Engineer: The target is the Obg domain of GTPase Obg from Rhodospirillum rubrum: MKFLDQAKIFVKSGDGGNGCVAFRREKNIEFGGPDGGHGGRGADVIVEAVPNLNTLIDFRYQQHFKAARGRDGSGDNRTGKSGEATIIKVPVGTQIFEDDRKTLIADLSRPGQRVRLAKGGDGGFGNAHYKSSTNQAPRRADPGWPGQEIWVWLRLKLI

The starting nanobody, numbered sequentially like the target, is: EVQLVESGGGLVQPGGSLRLSCAASGRTDSIDMMGWYRQAPGKGRELVAGIYYIPGSTGYADSVKGRFTISRDNAKNTLYLQMNSLRPEDTAVYYCAFKERRDSSDPDYYTVYWGQGTLVTVSS

Predicted structure:
Amino acid sequence: MKFLDQAKIFVKSGDGGNGCVAFRREKNIEFGGPDGGHGGRGADVIVEAVPNLNTLIDFRYQQHFKAARGRDGSGDNRTGKSGEATIIKVPVGTQIFEDDRKTLIADLSRPGQRVRLAKGGDGGFGNAHYKSSTNQAPRRADPGWPGQEIWVWLRLKLI
Amino acid sequence: EVQLVESGGGLVQPGGSLRLSCAASGRTDSIDMMGWYRQAPGKGRELVAGIYYIPGSTGYADSVKGRFTISRDNAKNTLYLQMNSLRPEDTAVYYCAFKERRDSSDPDYYTVYWGQGTLVTVSS
């Protein structure tokens, strides 16, 4: 039971939030300029080596880690809130491999060492970003960019 | 400074296949994501598929999962979209996008480079 020294986990970083299409409401102007804000960034998935763990046993009970989505933008140039990073804690001495079990992603050999295992997706630009001399009232915004989904192997090295 | 040229669009019958190409020129060493968008008449531009430089990381719109495959050839600096089992609702102008993300304290700092688009028409 104390010898669980490898585990397979799934991680999904957060998708970005959508950019907003919005227009200002101005007195005596039927149609105001664009003011749609950006979507927020999706949350990263980060793996951190900690000295107070010495087995991968917890990953028998939790194998899926999904980080928060960024919030959509809104009018008044308001950027959506970015997702808070998801921290996966592992023992010092944990190696991370791609799904093939051969390609080393990271070797977390020191306390506090981190790796960003999956980047959150960027938030999409709102319509205010796309204002130009040739398009003073754009009706387009970017969607949020997708997060990353990966399977990895964790391997704890023996002393 | 990144220039993108799409090709491979055309008229095809429902159930048919097309392969889109996006040739990139200029500096691409700061690109973090590449993708395909499409825009149907009277509609907004929507994401179809994206690929990150991190290995094994692709994403698809639900409407195209299982039918479309995104890929790239690093040696040719070219992005591909293989489109199978095409439907009339796939009719759109398809745009290639390369997204550059700068390392800065401002996480909203990116530039998107767009191609001119290639038309795909699916009709009998």

Analyst: All structures and binding changes here are computed predictions, unconfirmed by measurement.

Engineer: Do the binder edits p.Asp32Tyr, p.Ile54Gln and p.Arg101Tyr together strengthen or weaken the complex?

Analyst: They are predicted to weaken it. Binder Arg101 gives up its salt bridge to target Asp122, which may outweigh relieving the repulsion between binder Asp32 and that same aspartate. The mutant has no reliable pose to check this against.

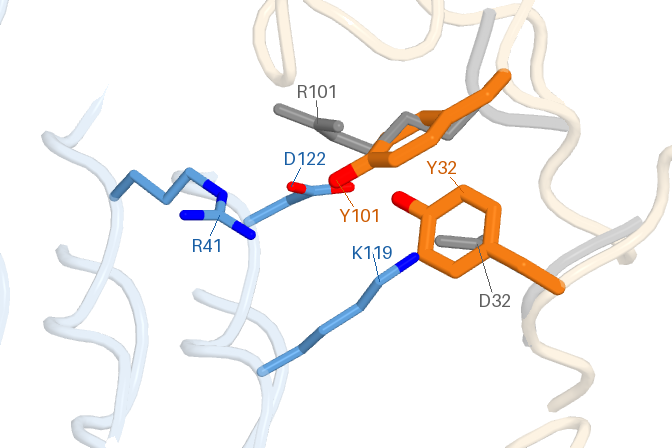
Edits p.Asp32Tyr and p.Arg101Tyr overlaid on the earlier pose, with old side chains gray, new ones orange, and target Arg41, Lys119 and Asp122 blue. Each close-up shows one of several predicted models, with close polar atoms joined by dashes; the discussion ignores those that don't recur across predictions.

Engineer: Does p.Met33Phe with p.Thr58Lys reduce binding?

Analyst: No, predicted binding increases, making this the running best. In the binder's CDR1, Phe33 rests against target Trp145 and Pro146 as methionine did, while Lys58 in CDR2 grazes target Glu149. Either edit could be responsible.

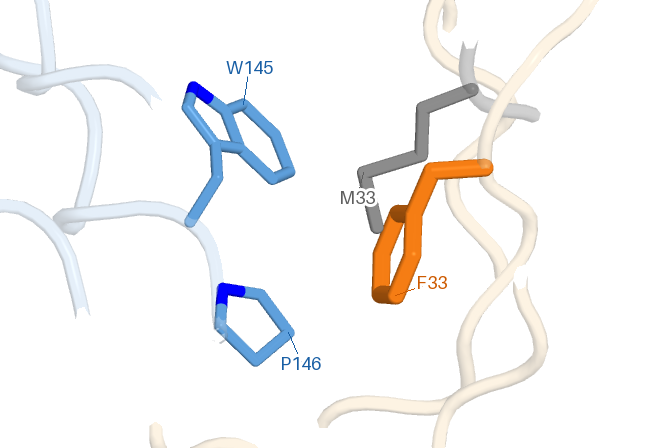
Edit p.Met33Phe beside target Trp145 and Pro146.

Engineer: Say what p.Tyr52Gly with p.Tyr110Pro does to the interaction.

Analyst: It greatly loosens the modelled interaction, leaving no dependable pose. Binder Tyr52 had hydrogen-bonded to the backbone of target Pro146, and CDR3's Tyr110 to target Asp142, Trp145 and the Phe125 backbone. Both aromatic rings go, and proline also removes a backbone hydrogen-bond donor.

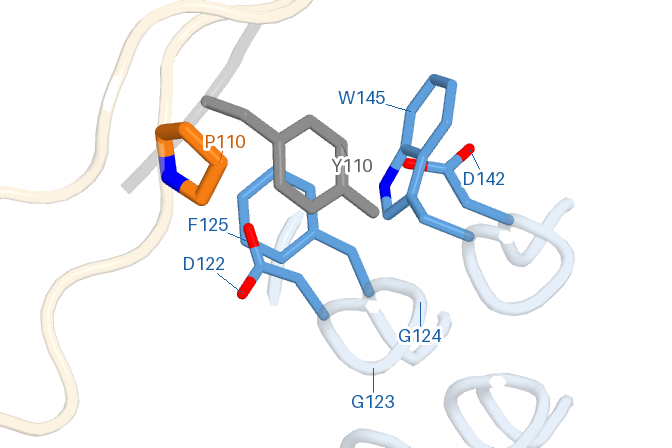
Edit p.Tyr110Pro with target Asp122, Phe125, Asp142 and Trp145.

Engineer: Should the mutant with p.Ser57Gly, p.Arg101Lys and p.Tyr110Thr bind worse than the running best?

Analyst: Yes, it is expected to bind far worse, and its placement is uncertain. Binder Ser57 and Arg101 had little favorable contact, so I suspect position 110, where threonine cannot match tyrosine's reach across target Phe125 and Trp145.

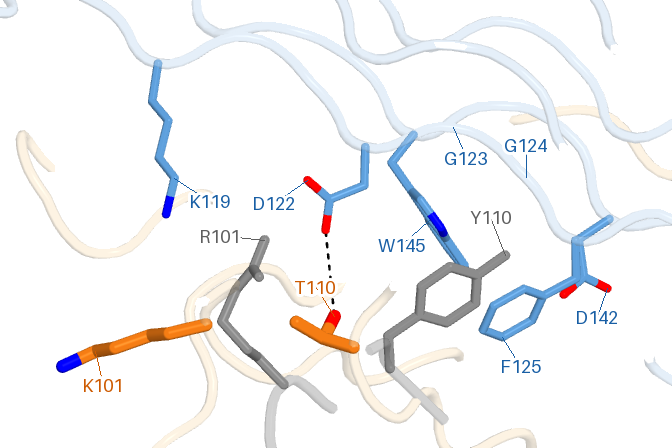
Edits p.Tyr110Thr and p.Arg101Lys with target Lys119, Phe125 and Trp145.

Engineer: Does p.Asp108His reduce how well the binder holds on?

Analyst: Yes, the predicted hold is reduced. This CDR3 residue trades a salt bridge with target Arg41 for a glancing contact with target Phe125. Binder Tyr110 also exchanges hydrogen bonds to target Phe125 and Asp142 for one to the Gly123 backbone, so the cost may be partly indirect.

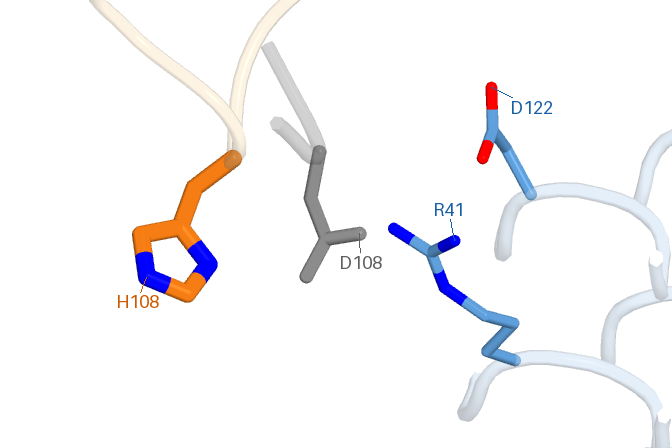
Edit p.Asp108His with target Arg41 and Asp122.

Engineer: Do p.Pro55Thr, p.Arg101His and p.Asp108Asn improve binding?

Analyst: Yes, in the prediction, and all three join the running best. Binder His101 hydrogen-bonds to target Asp122, and binder Asn108 to target His129, while Thr55 in CDR2 only brushes target Gln148. Removing like charges near target Lys119 and Asp122 may help, and the salt bridge to target Arg41 appears dispensable here.

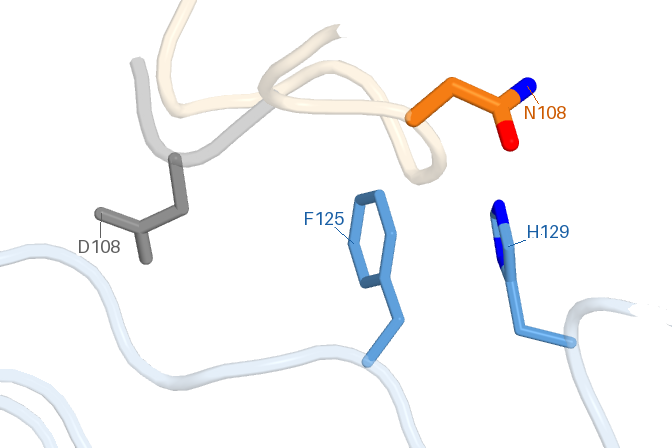
Edit p.Asp108Asn with target Phe125 and His129, the old binder overlaid on the new pose.

Engineer: Does p.Phe33Val strengthen or weaken the complex?

Analyst: It strengthens the modelled complex and is carried forward. Valine still sits against target Trp145 and Pro146, but the binder shifts. Its framework Tyr37 gains a hydrogen bond to the target Gly144 backbone, its Leu47 meets target Asp15, and its Lys58 pairs backbones with target Glu149. The smaller side chain may allow a better seating, although binder Ser57 and Asn108 lose hydrogen bonds.

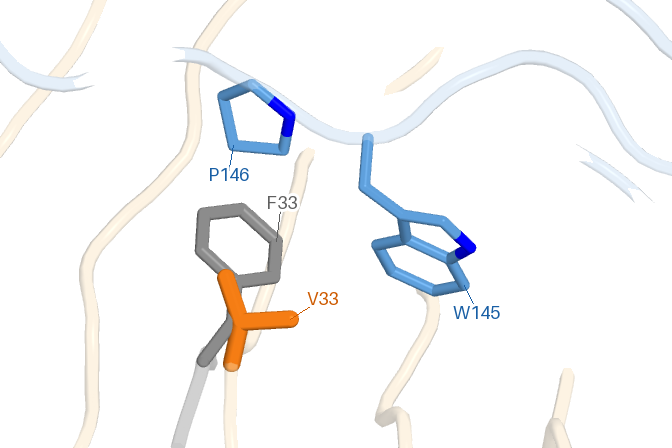
Edit p.Phe33Val beside target Trp145 and Pro146.

Engineer: Does p.Gly50Ile with p.Tyr110Leu reduce binding?

Analyst: Yes, predicted binding falls sharply, and no clear pose emerges. Leucine cannot supply the hydrogen bond from binder Tyr110 to target Trp145, and isoleucine adds bulk where CDR2's Gly50 skims target Pro146. Either could hurt.

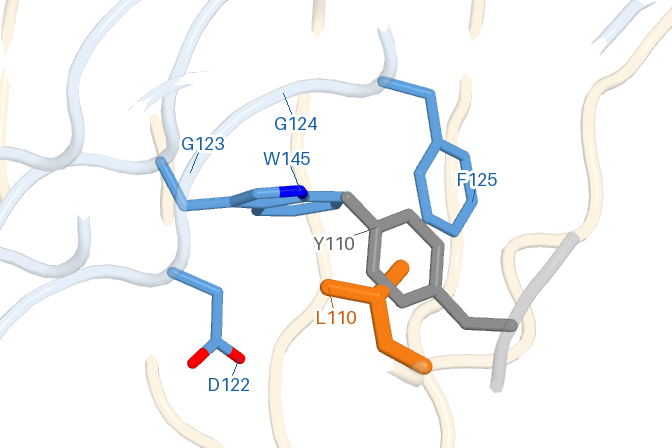
Edit p.Tyr110Leu with target Gly123, Phe125 and Trp145.

Engineer: Say what p.Ala97Leu with p.Lys99Tyr does to the interaction.

Analyst: It loosens the computed interaction severely, with no settled pose. Both original CDR3 residues lie against target Trp145, and the lysine forms a salt bridge with target Asp122. The replacements remove that charge and may crowd the tryptophan.

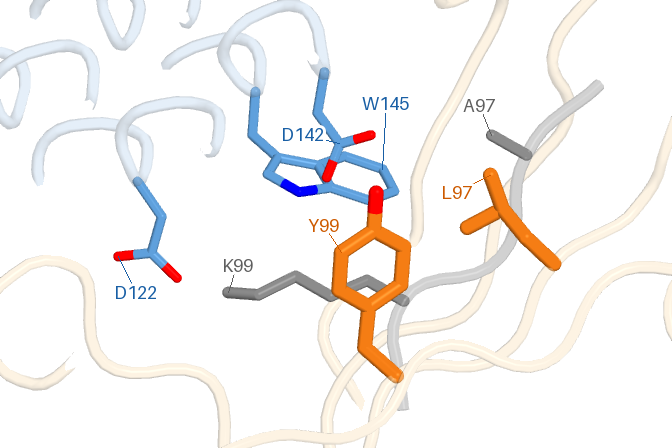
Edits p.Lys99Tyr and p.Ala97Leu with target Asp122, Asp142 and Trp145.

Engineer: Should the mutant with p.Ala97Met, p.Tyr110Phe and p.Val112Glu bind worse than the running best?

Analyst: Yes, far worse by prediction, and it cannot be placed reliably. All three binder positions had contacted target Trp145. Plausible costs are extra bulk at 97, the missing hydroxyl at 110 and a charge replacing a nonpolar contact at 112.

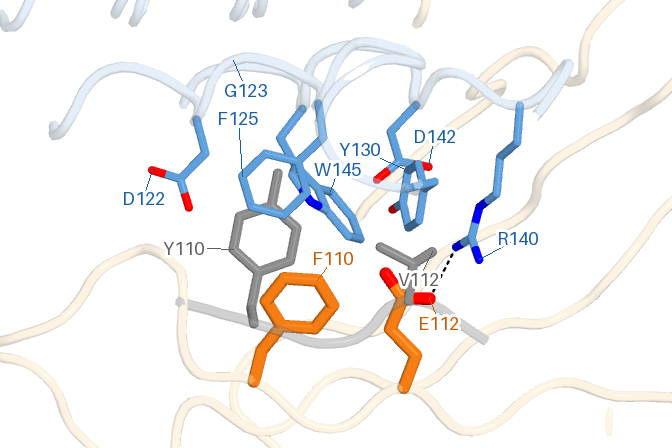
Edits p.Tyr110Phe and p.Val112Glu with target Phe125, Asp142 and Trp145.

Engineer: Do p.Val33Ile, p.Lys99Leu and p.Val112Arg reduce the binder's hold?

Analyst: Yes, the expected hold is much reduced. Leucine cannot keep the salt bridge to target Asp122, and arginine brings a long, charged chain where valine met target Trp145. Without a trustworthy pose, these remain possible causes.

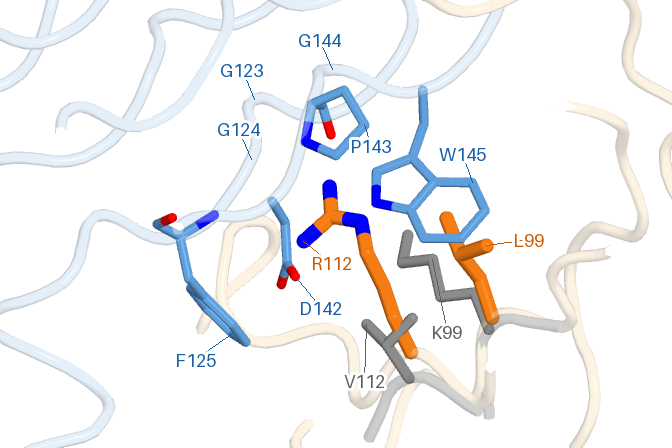
Edits p.Val112Arg and p.Lys99Leu overlaid on the earlier pose, with target Phe125, Asp142 and Trp145.

Engineer: Does p.Tyr52Phe with p.Tyr110Arg improve binding?

Analyst: No, it makes predicted binding far worse. Binder Phe52 still touches target Gln148 but loses the hydrogen bond to the Pro146 backbone. Binder Arg110 keeps contact with target Gly123 and Phe125 but loses the bond to Trp145. This suggests that the tyrosine hydroxyls matter, though neither edit is isolated.

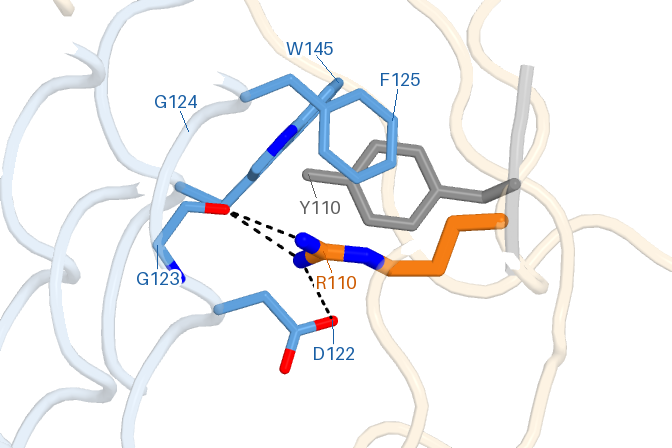
Edit p.Tyr110Arg with target Gly123, Phe125 and Trp145.

Engineer: Do p.Val33Tyr, p.Phe98Leu and p.Tyr110Arg strengthen or weaken the complex?

Analyst: They weaken the modelled complex greatly. Binder Arg110 again lacks the bond to target Trp145, and binder Leu98 makes no lasting contact. Binder Tyr33 retains valine's partners, but the contacts gained with valine disappear, perhaps because a large ring is back.

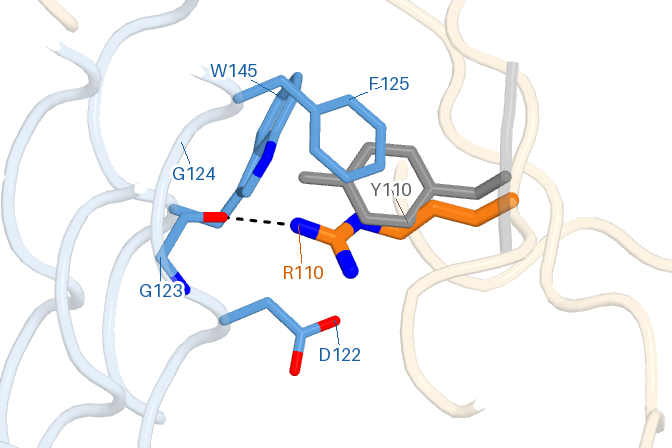
Edit p.Tyr110Arg beside the target's Asp122 to Phe125 stretch and Trp145.

Engineer: Does p.Gly50Phe reduce binding?

Analyst: Yes, it reduces predicted binding. The new ring presses against target Pro146 and the pose moves, parting binder Val33 from that proline, binder Tyr37 from target Gly144, and binder Leu47 from target Asp15. A new salt bridge from binder Asp32 to target Lys119 apparently cannot compensate.

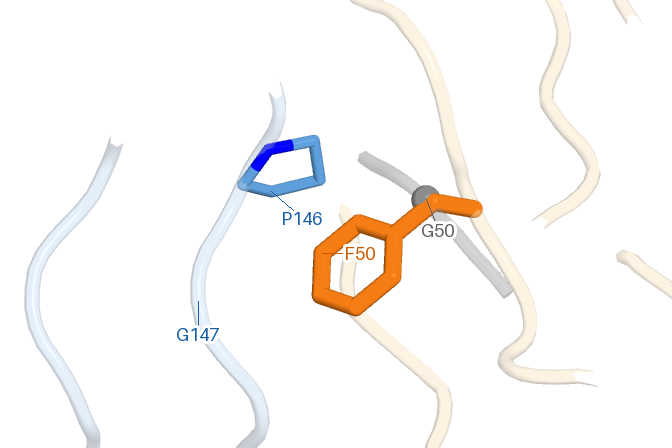
Edit p.Gly50Phe beside target Pro146 and Gly147.

Engineer: Say what p.Gly50Ile alone does to the interaction.

Analyst: It loosens the predicted interaction greatly, even with binder Tyr110 intact. Isoleucine also meets target Pro146, shifts the pose and costs the same contacts. Glycine probably leaves room for that proline, though the contacts don't explain why isoleucine costs more than phenylalanine.

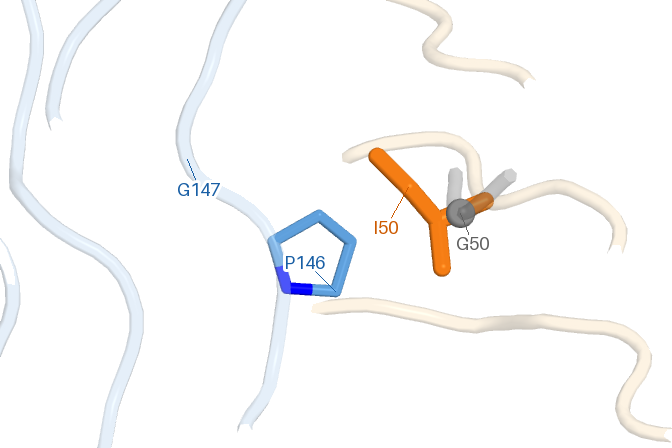
Edit p.Gly50Ile beside target Pro146 and Gly147.

Engineer: Should the mutant with p.Tyr52Asn, p.Gly59Leu and p.Lys99Leu bind worse than the running best?

Analyst: Yes, it is expected to bind far worse, with its pose unresolved. It gives up the ring lying on target Pro146 and Gln148 and the charge paired with target Asp122, while adding bulk near target Gly147. Their effects cannot be separated.

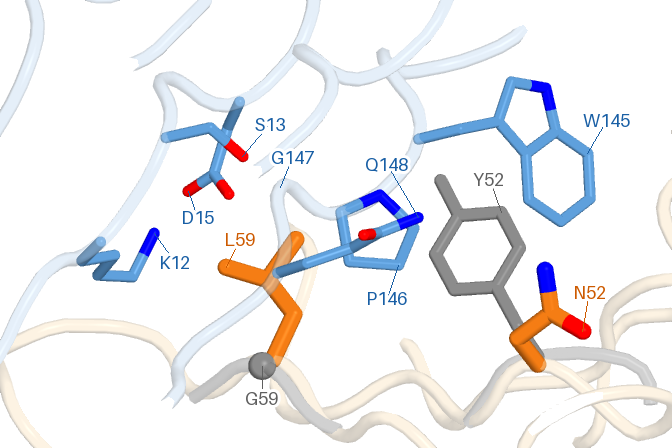
Edits p.Tyr52Asn and p.Gly59Leu overlaid on the earlier pose, with target Pro146, Gly147 and Gln148.

Engineer: Does p.Gly59Pro with p.Phe98Tyr reduce the binder's hold?

Analyst: No, the predicted hold is about the same, so the running best stays. Binder Pro59 settles against target Pro146 and Glu149, while binder Tyr98 only grazes target Trp145. New hydrogen bonds from binder Thr55 and Ser57 may offset losses that include its Lys58 backbone pairing.

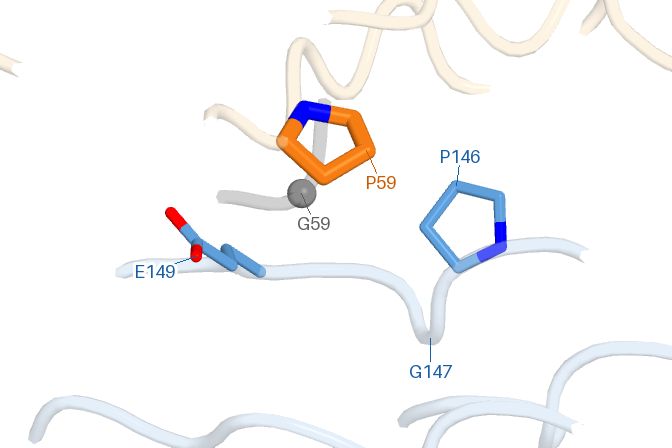
Edit p.Gly59Pro with target Pro146, Gly147 and Glu149.

Engineer: Which design comes out best overall?

Analyst: The one carrying p.Met33Val, p.Pro55Thr, p.Thr58Lys, p.Arg101His and p.Asp108Asn. Its interface is confidently modelled, and it is predicted to bind far better than the start: EVQLVESGGGLVQPGGSLRLSCAASGRTDSIDVMGWYRQAPGKGRELVAGIYYITGSKGYADSVKGRFTISRDNAKNTLYLQMNSLRPEDTAVYYCAFKEHRDSSDPNYYTVYWGQGTLVTVSS

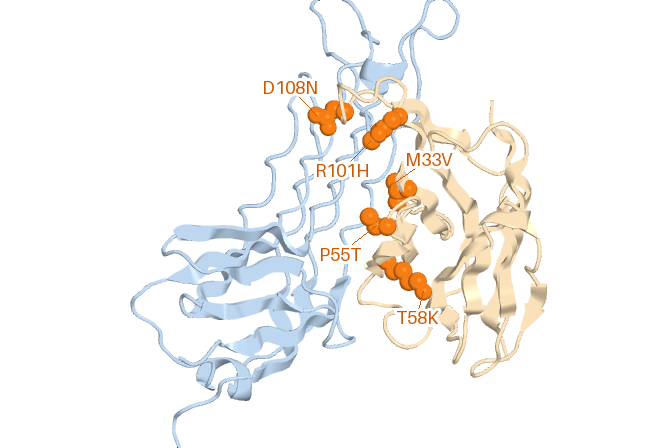
The final complex, with the target pale blue, the binder pale orange and side chains that differ from the start as orange spheres.

Engineer: What does this target want from a binder?

Analyst: The predictions favor a close fit around the target loop from Pro143 to Gln148. On the binder, that means compact nonpolar Val33, Ala97 and Val112 against target Trp145, supported along the loop by framework Tyr37, Leu47 and Trp114. They also favor a positive binder Lys99 facing target Asp122, and binder tyrosines that both pack and hydrogen-bond: Tyr52 at target Pro146, and Tyr110 at target Phe125 and Trp145. Neutral polar residues at binder positions 101 and 108 do well together.

The clearest things to avoid are bulk at binder position 50, phenylalanine in place of valine at 33, and histidine at 108, each supported by a single edit. Replacing binder Tyr52, Lys99 or Tyr110, enlarging Ala97 or putting a charge at 112 always accompanies much weaker predicted binding, though that evidence comes only from combined edits.